# A minibinder on the helices and loops of a HEAT repeat protein

The surface covered by the binder ran across several helices and loops of a HEAT repeat domain-containing protein. It took in a loop bearing an aspartate, a neighbouring patch of phenylalanine and tryptophan, and a helix presenting a tyrosine, with arginines scattered around them. The 63-residue minibinder laid two helices over this surface.

Target sequence: MTDEEHTNPPVARTFLSCATEVARLMDLGDAADVPEARRARHLAHAARKSLLERAHLPEEFFAPLLTAAVYDPDPSFCRWFVEPAVYAFGRRRVMTALLDYLRTGTDAEQAGAKRAWYCAHVPLHADRSPAYAAGRSRDPALDESRDVMDEWQQALRGSAT

Starting binder sequence: DDFEDEEEKEEFEKNFELLFEYVKENFDKEEKKEAFKVFKEFLSRRPKNEKAKELFEEFKKLL

Co-folded model of the target and the binder:
Amino acid sequence: MTDEEHTNPPVARTFLSCATEVARLMDLGDAADVPEARRARHLAHAARKSLLERAHLPEEFFAPLLTAAVYDPDPSFCRWFVEPAVYAFGRRRVMTALLDYLRTGTDAEQAGAKRAWYCAHVPLHADRSPAYAAGRSRDPALDESRDVMDEWQQALRGSAT
Amino acid sequence: DDFEDEEEKEEFEKNFELLFEYVKENFDKEEKKEAFKVFKEFLSRRPKNEKAKELFEEFKKLL
Repeated sequence: MTDEEHTNPPVARTFLSCATEVARLMDLGDAADVPEARRARHLAHAARKSLLERAHLPEEFFAPLLTAAVYDPDPSFCRWFVEPAVYAFGRRRVMTALLDYLRTGTDAEQAGAKRAWYCAHVPLHADRSPAYAAGRSRDPALDESRDVMDEWQQALRGSAT
Repeated sequence: DDFEDEEEKEEFEKNFELLFEYVKENFDKEEKKEAFKVFKEFLSRRPKNEKAKELFEEFKKLL
């Protein structure tokens, strides 16, 4: 009799797998006809405008958006997923999730959190997303997130050499 | 630059400008130094983008 159990390793996270999950949540196709090297960016591009146009995002969107932002290797575009998350779920919650990645993530996740962090600081504007007008994304001053920002700086010093 | 279209390039440039202005106005000196490390990586991904290079040089003046 074998004692061996099947192990189901976690699905390896790549920017492609993360962007594919966001596209699925947005009810977009998986762009299988786009060459694989460009597919993740293509899916992110297709999702970006629709994410900001919504006054409300369901709770199930939060983790996939933050994970996609963290796994995006190009800091040029990390705002595409961070900004909608700030509008829909609040700046403090987004910053807290990025801090968790910085503290406990893999090397790749820590690097992604560092890239995405600055996008969580962008100012919110009424003409950028209807979520601003809905009141759910009303941006408190950065002082209301000061404790998270202090913890972020402490965590950076602990990881720096 | 390998943007898919002009709109993507414009979003990139606007995003970098917004991040720079926010860091300039709201971060203390140590926070600016840490942001600069990340902005160096940002530029290394787009070495030919003139707006990013311009803002990077402006960032160096804040340190």

All structures and outcomes here were computed, with each effect judged from a prediction of the interface and nothing measured in a laboratory. Each mutant was made from the best design up to that point, called the current lead, and compared with it.

## The loop after the second helix

The first mutant changed binder arginine 46 to isoleucine. Arg46 sat just beyond the second helix and formed a salt bridge with target Asp74. The mutant ranked worse than the starting design. It could not be placed on the target with confidence, plausibly because a hydrocarbon side chain offered the aspartate neither a charge nor a hydrogen bond.

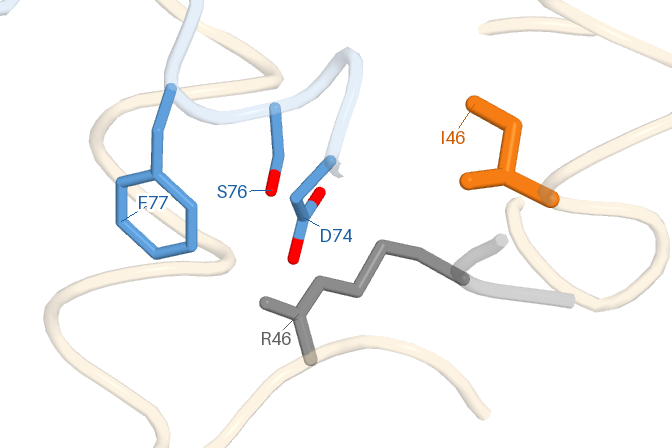
Binder arginine 46 to isoleucine, with the old side chain in gray, the new one in orange, and target Asp74, Ser76 and Phe77 in blue. Each close-up shows one of several predicted models, with close polar atoms joined by dashes; only those that persist from model to model count as bonds in the text.

Changing binder arginine 46 to tyrosine replaced the same partner of target Asp74 with a ring and a hydroxyl. Predicted binding was weaker, and the starting design remained the current lead. Again no reliable complex emerged, suggesting that a neutral polar group could not stand in for the positive charge.

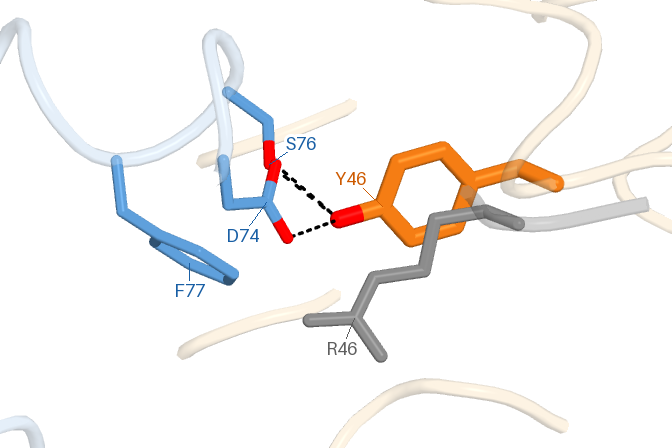
Binder arginine 46 to tyrosine, beside target Asp74, Ser76 and Phe77.

## Along the first helix

The next substitution was glutamate 11 to tyrosine, in the binder's first helix, where Glu11 had paired with target Arg128. This mutant scored above the starting design and became the current lead. Tyr11 lay against target Arg48, Phe77 and Trp80 and made a hydrogen bond to the backbone of Trp80. Covering an aromatic patch while satisfying the hydroxyl was probably worth more than the salt bridge it replaced.

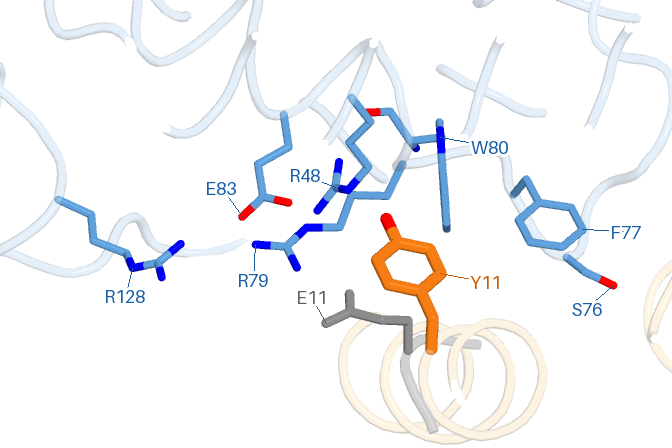
Binder glutamate 11 to tyrosine, among target residues including Arg48, Phe77, Trp80 and Arg128.

Farther along that helix, leucine 19 to isoleucine and tyrosine 22 to valine were made together. Binder Leu19 had touched target Tyr118, Cys119 and Val122, while binder Tyr22 rested on target His121. The calculation strongly favored the pair, and both were carried forward.

Ile19 kept the contact with target Cys119, and Val22 the one with His121. Elsewhere, binder Tyr11 gained a hydrogen bond to the backbone of target Arg79, binder Asn26 reached target Leu142, and binder Glu31 paired with target Arg146. Binder Glu4 lost its salt bridge to target Arg38, and binder Val38 left target Arg115. The more compact side chains may have let the helices settle better, although neither substitution could be credited alone.

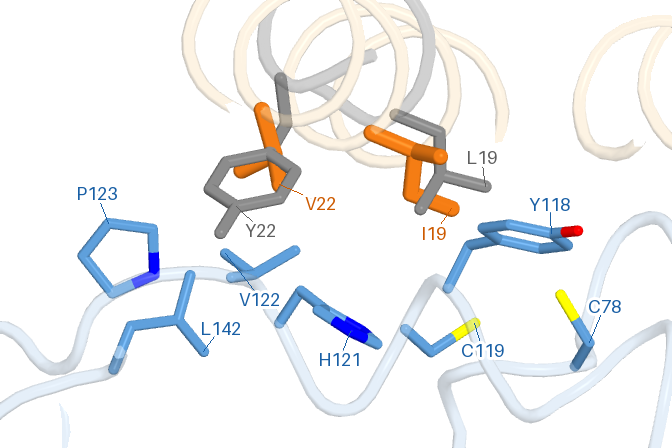
Binder leucine 19 to isoleucine and tyrosine 22 to valine, near target Tyr118, Cys119, His121, Val122 and Leu142.

Near the start of the helix, binder glutamate 4 to aspartate shortened a side chain that only grazed target Arg38. Predicted binding was much weaker. Asp4 found no lasting partner, and the recently gained links from binder Tyr11 to target Arg79 and from binder Glu31 to target Arg146 disappeared. Binder Arg45 gained a hydrogen bond to the backbone of target Pro73. The faint contact at position 4 did not explain so large a drop.

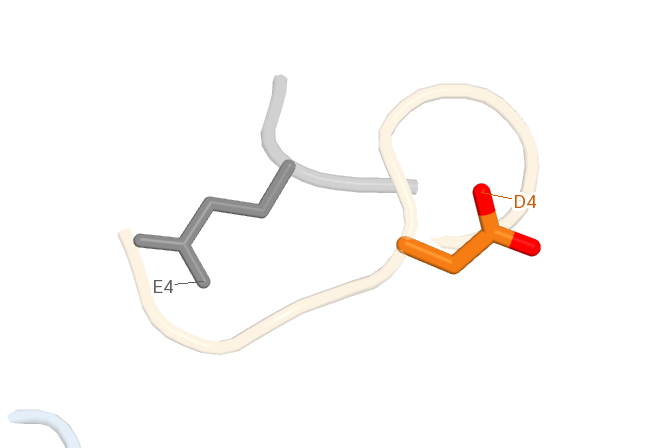
Binder glutamate 4 to aspartate, with the old binder laid onto the new pose and no target residue near enough to draw.

## Either end of the second helix

Binder arginine 46 to tyrosine was then made in the current lead, where Arg46 formed both a salt bridge with target Asp74 and a hydrogen bond to target Ser76. The mutant scored below the lead. This time Tyr46 lay against Asp74 and hydrogen-bonded to both partners, but binder Phe42 lost target Cys78, and binder Arg45 no longer packed against target Asp74 and Pro75. Together with the earlier mutants at this position, this suggested that the charge mattered even when hydrogen bonds were supplied.

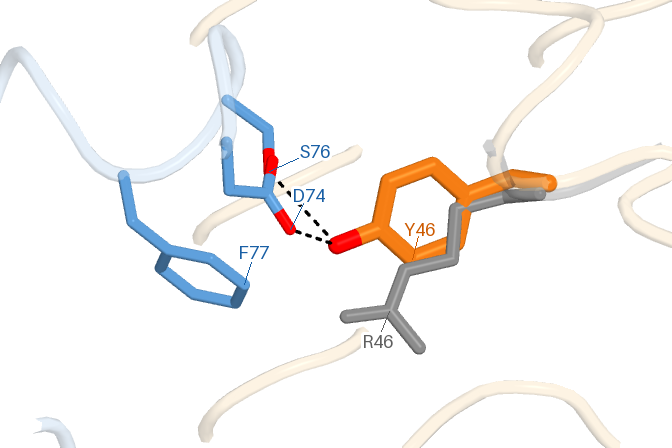
Binder arginine 46 to tyrosine, with target Asp74, Ser76 and Phe77.

In the loop between the binder's helices, phenylalanine 27 to serine replaced a ring that leaned on target Tyr118 and His121. The calculation disfavored it. Ser27 merely brushed target Tyr118 and Gln153, and the binder shifted. Its Asn15 and Phe16 made new contacts around target Ser76, while links to target Arg79, Leu142 and Arg146 were lost. The ring had probably helped hold this end of the binder in position.

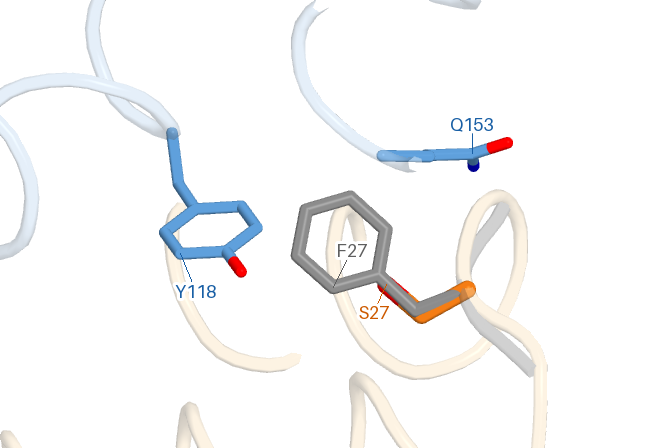
Binder phenylalanine 27 to serine near target Tyr118 and Gln153, with the old binder laid onto the new pose.

At the far end of the second helix came arginine 45 to lysine. Binder Arg45 had lain across target Asp74 and Pro75 and formed a salt bridge with the aspartate. This mutant ranked worse than the current lead. Lys45 held no consistent contact, and binder Glu41 and Phe42 parted from target Arg115 and Cys78, respectively. Binder Glu31 also traded its salt bridge for a hydrogen bond to target Gln153. Charge alone seemed insufficient, perhaps because arginine's flat guanidinium group could pack and pair at once.

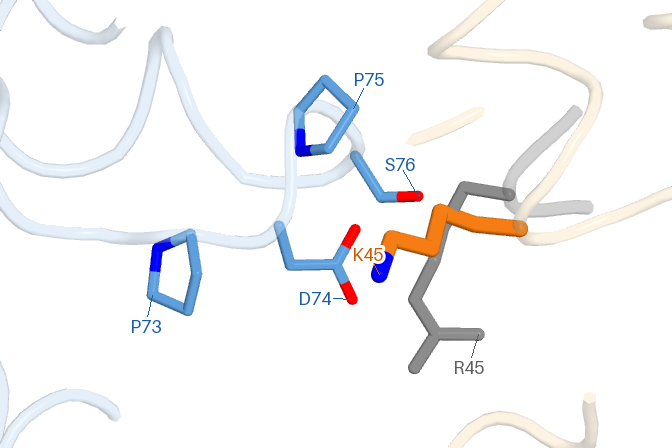
Binder arginine 45 to lysine, beside target Pro73, Asp74, Pro75 and Ser76.

## The target's aromatic patch

Binder glutamate 8 to tyrosine altered the first helix one turn from Tyr11, where Glu8 touched target Phe77. Predicted binding was stronger, and this mutant became the current lead. Tyr8 packed against target Arg41, His45, Phe77 and Trp80 and hydrogen-bonded to His45. As at position 11, a ring with a polar tip appeared to suit the patch better than a carboxylate. Binder Phe16 and Phe42 also gained contacts around target Ser76, although Phe42 left target Pro75 and hydrogen bonds to target Arg79 and Tyr118 were lost.

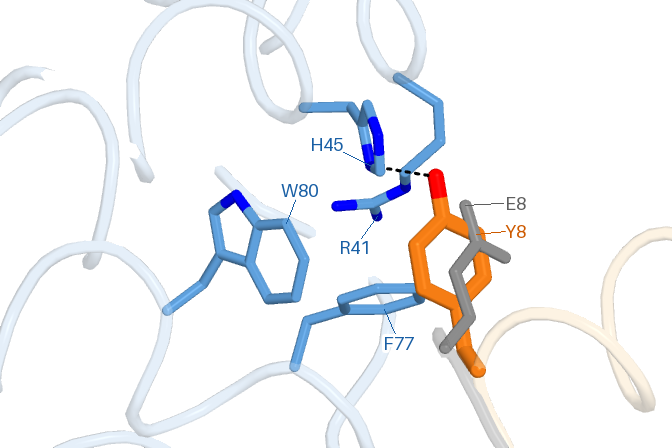
Binder glutamate 8 to tyrosine, among target Arg41, His45, Phe77 and Trp80.

## Around target Tyr118 and His121

In the binder's second helix, alanine 35 to valine enlarged a residue that sat against target Tyr118. The mutant scored far below the current lead. No dependable arrangement of the two chains was found. There may have been room beside the tyrosine ring for a methyl group but not for a branched side chain, and valine is also a poorer helix former.

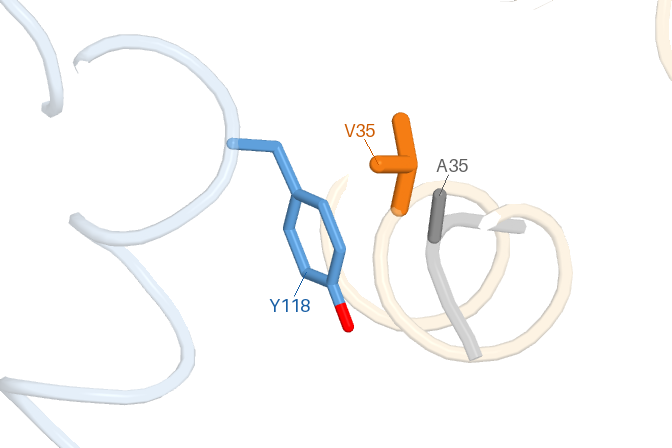
Binder alanine 35 to valine beside target Tyr118, with the mutant laid onto the earlier design's pose.

One turn along, binder valine 38 to phenylalanine changed another residue resting on target Tyr118. It was strongly disfavored, and the binder's placement became uncertain. Crowding was a likely cause, since added bulk at either of these neighbouring positions had the same effect.

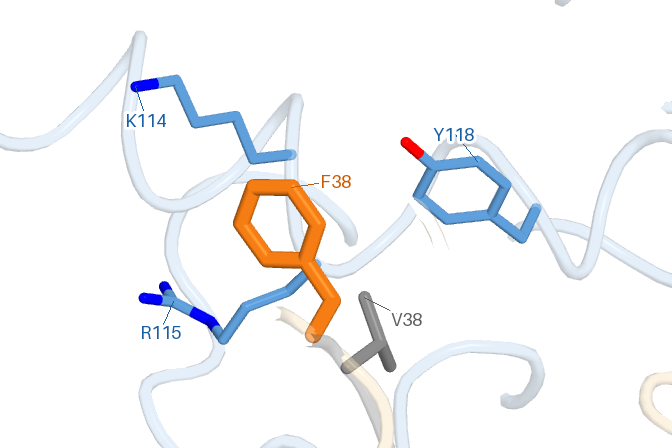
Binder valine 38 to phenylalanine near target Lys114, Arg115 and Tyr118, with the mutant laid onto the earlier design's pose.

A double mutant combined aspartate 1 to serine with valine 22 to histidine. Asp1, at the binder's amino terminus, had paired with target Arg38, and binder Val22 touched target His121, Val122 and Pro123. The combination ranked worse. Ser1 made no stable contact, while His22 packed against target His121 and hydrogen-bonded to its backbone but no longer reached Val122 or Pro123. Contacts with target Arg79 and Tyr118 were gained elsewhere, and one with Cys78 was lost. The missing salt bridge, the reduced nonpolar packing, or both could have been responsible.

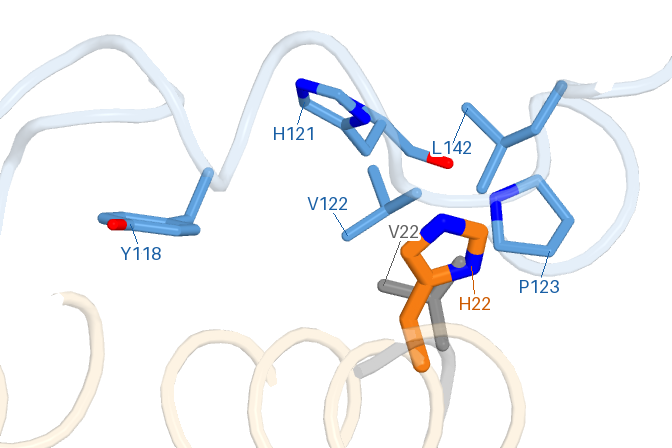
Binder valine 22 to histidine, with target Tyr118, His121, Val122, Pro123 and Leu142.

Glutamate 34 to glutamine was next paired with valine 38 to phenylalanine in the binder's second helix. The old residues touched target Leu156 and Tyr118, respectively. Predicted binding was far weaker, and the complex was too uncertain for contacts to be read. Phe38 alone had already caused a large drop, so it could account for this one, leaving the effect of Gln34 unknown.

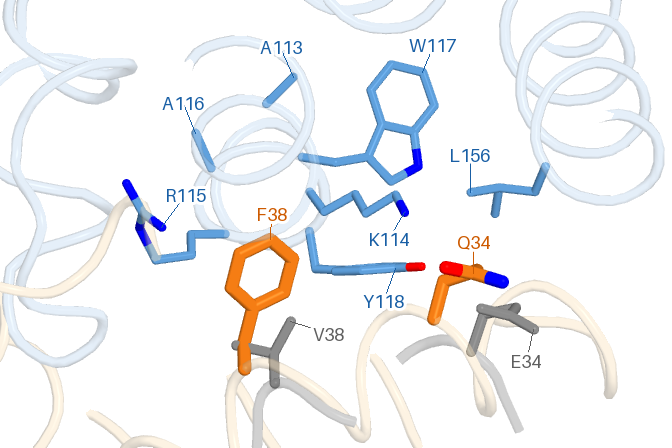
Binder glutamate 34 to glutamine and valine 38 to phenylalanine near target Arg115, Tyr118 and Leu156, with the mutant laid onto the earlier design's pose.

## The aspartate loop and the outlying arginines

Binder arginine 45 to isoleucine replaced the side chain that paired with target Asp74 and lay over Pro75. The result scored below the current lead. Ile45 kept only the proline contact. Nearby packing rearranged, and binder Glu31 came close to the like charge of target Asp150. Since neither lysine nor isoleucine preserved the salt bridge, the site seemed to need both the charge and the shape of arginine.

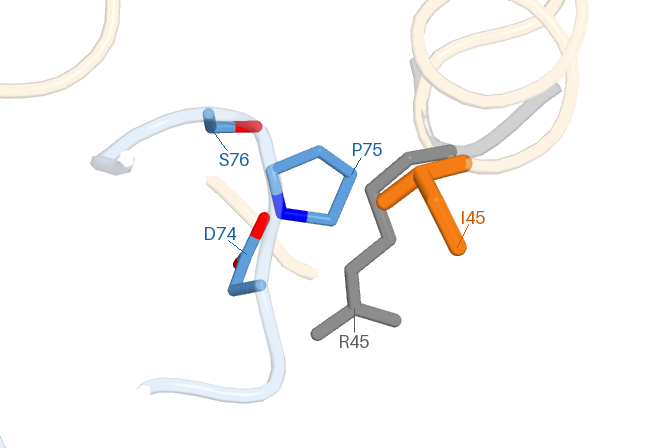
Binder arginine 45 to isoleucine, beside target Asp74, Pro75 and Ser76.

Early in the second helix, binder glutamate 31 to aspartate shortened a residue that paired with target Arg146 and touched Gln153. The mutant ranked about level with the current lead, which was retained. Asp31 lost the salt bridge but stayed against target Gln153 and hydrogen-bonded to it, so one polar interaction may have offset the other.

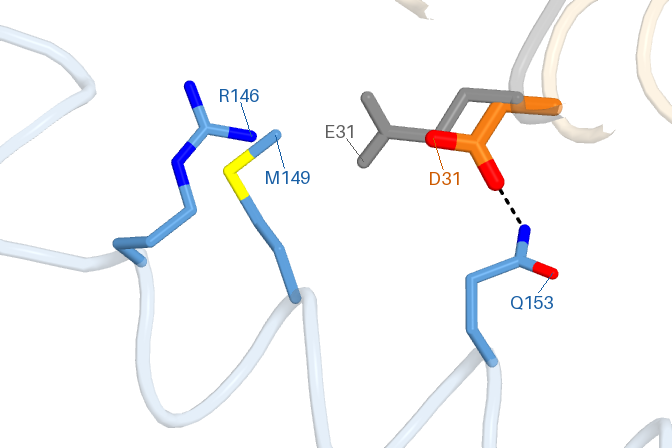
Binder glutamate 31 to aspartate, with target Arg146, Met149 and Gln153.

Aspartate 1 to tyrosine was made together with phenylalanine 16 to tyrosine. Binder Asp1 had paired with target Arg38, and Phe16, in the binder's first helix, nestled against target Pro75, Ser76 and Cys78. The calculation heavily disfavored this mutant and gave it no trustworthy placement. A hydroxyl forced into a snug site or the loss of the terminal salt bridge might have been the cause, but the two were not separated.

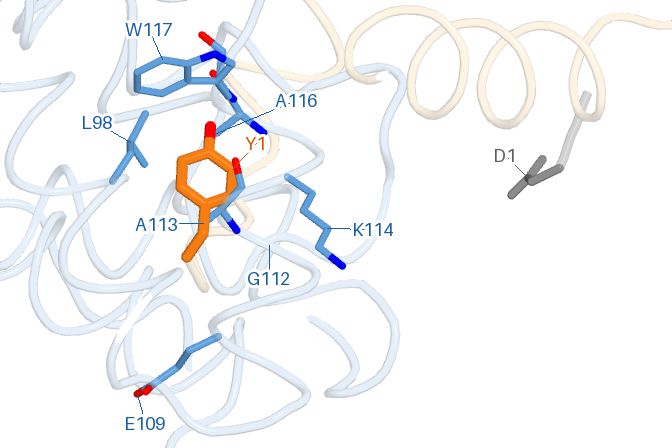
Binder aspartate 1 to tyrosine, with the mutant laid onto the earlier design's pose and target residues including Leu98, Glu109, Lys114 and Trp117.

## The interface as a whole

The best design carried glutamate 8 to tyrosine, glutamate 11 to tyrosine, leucine 19 to isoleucine and tyrosine 22 to valine. It ranked far better than the starting design, and its interface was predicted with confidence.

Final binder sequence: DDFEDEEYKEYFEKNFELIFEVVKENFDKEEKKEAFKVFKEFLSRRPKNEKAKELFEEFKKLL

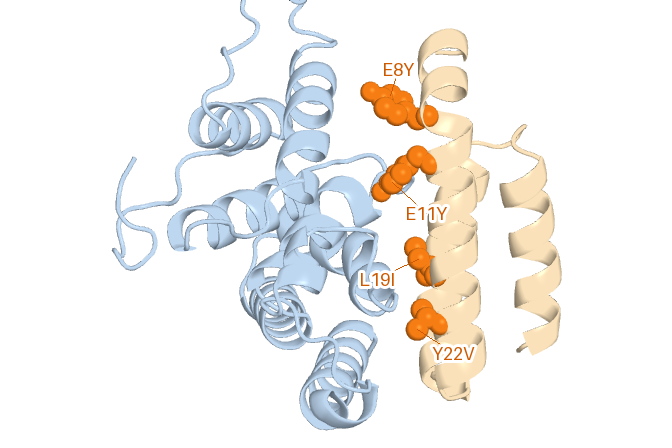
The whole final complex, with the target in pale blue, the binder in pale orange, and side chains that differ from the start as orange spheres.

The predictions favored tyrosines at binder positions 8 and 11, where each covered target Phe77 and Trp80 and added a hydrogen bond. They also favored Ile19 and Val22, as a pair, against the target stretch from Tyr118 to Pro123. Around target Tyr118, the preferred binder residues were an aromatic Phe27, a small Ala35 and a compact Val38. Target Asp74 was best served by arginines at binder positions 45 and 46, whereas position 31 accepted either acidic residue.

The changes to avoid in the binder, by the same predictions, were added bulk at 35 or 38, serine in place of the ring at 27, replacement of either arginine and, for unclear reasons, shortening of Glu4. Keeping Asp1 and Phe16 was the cautious choice, since they were changed only in double mutants, both of which ranked worse.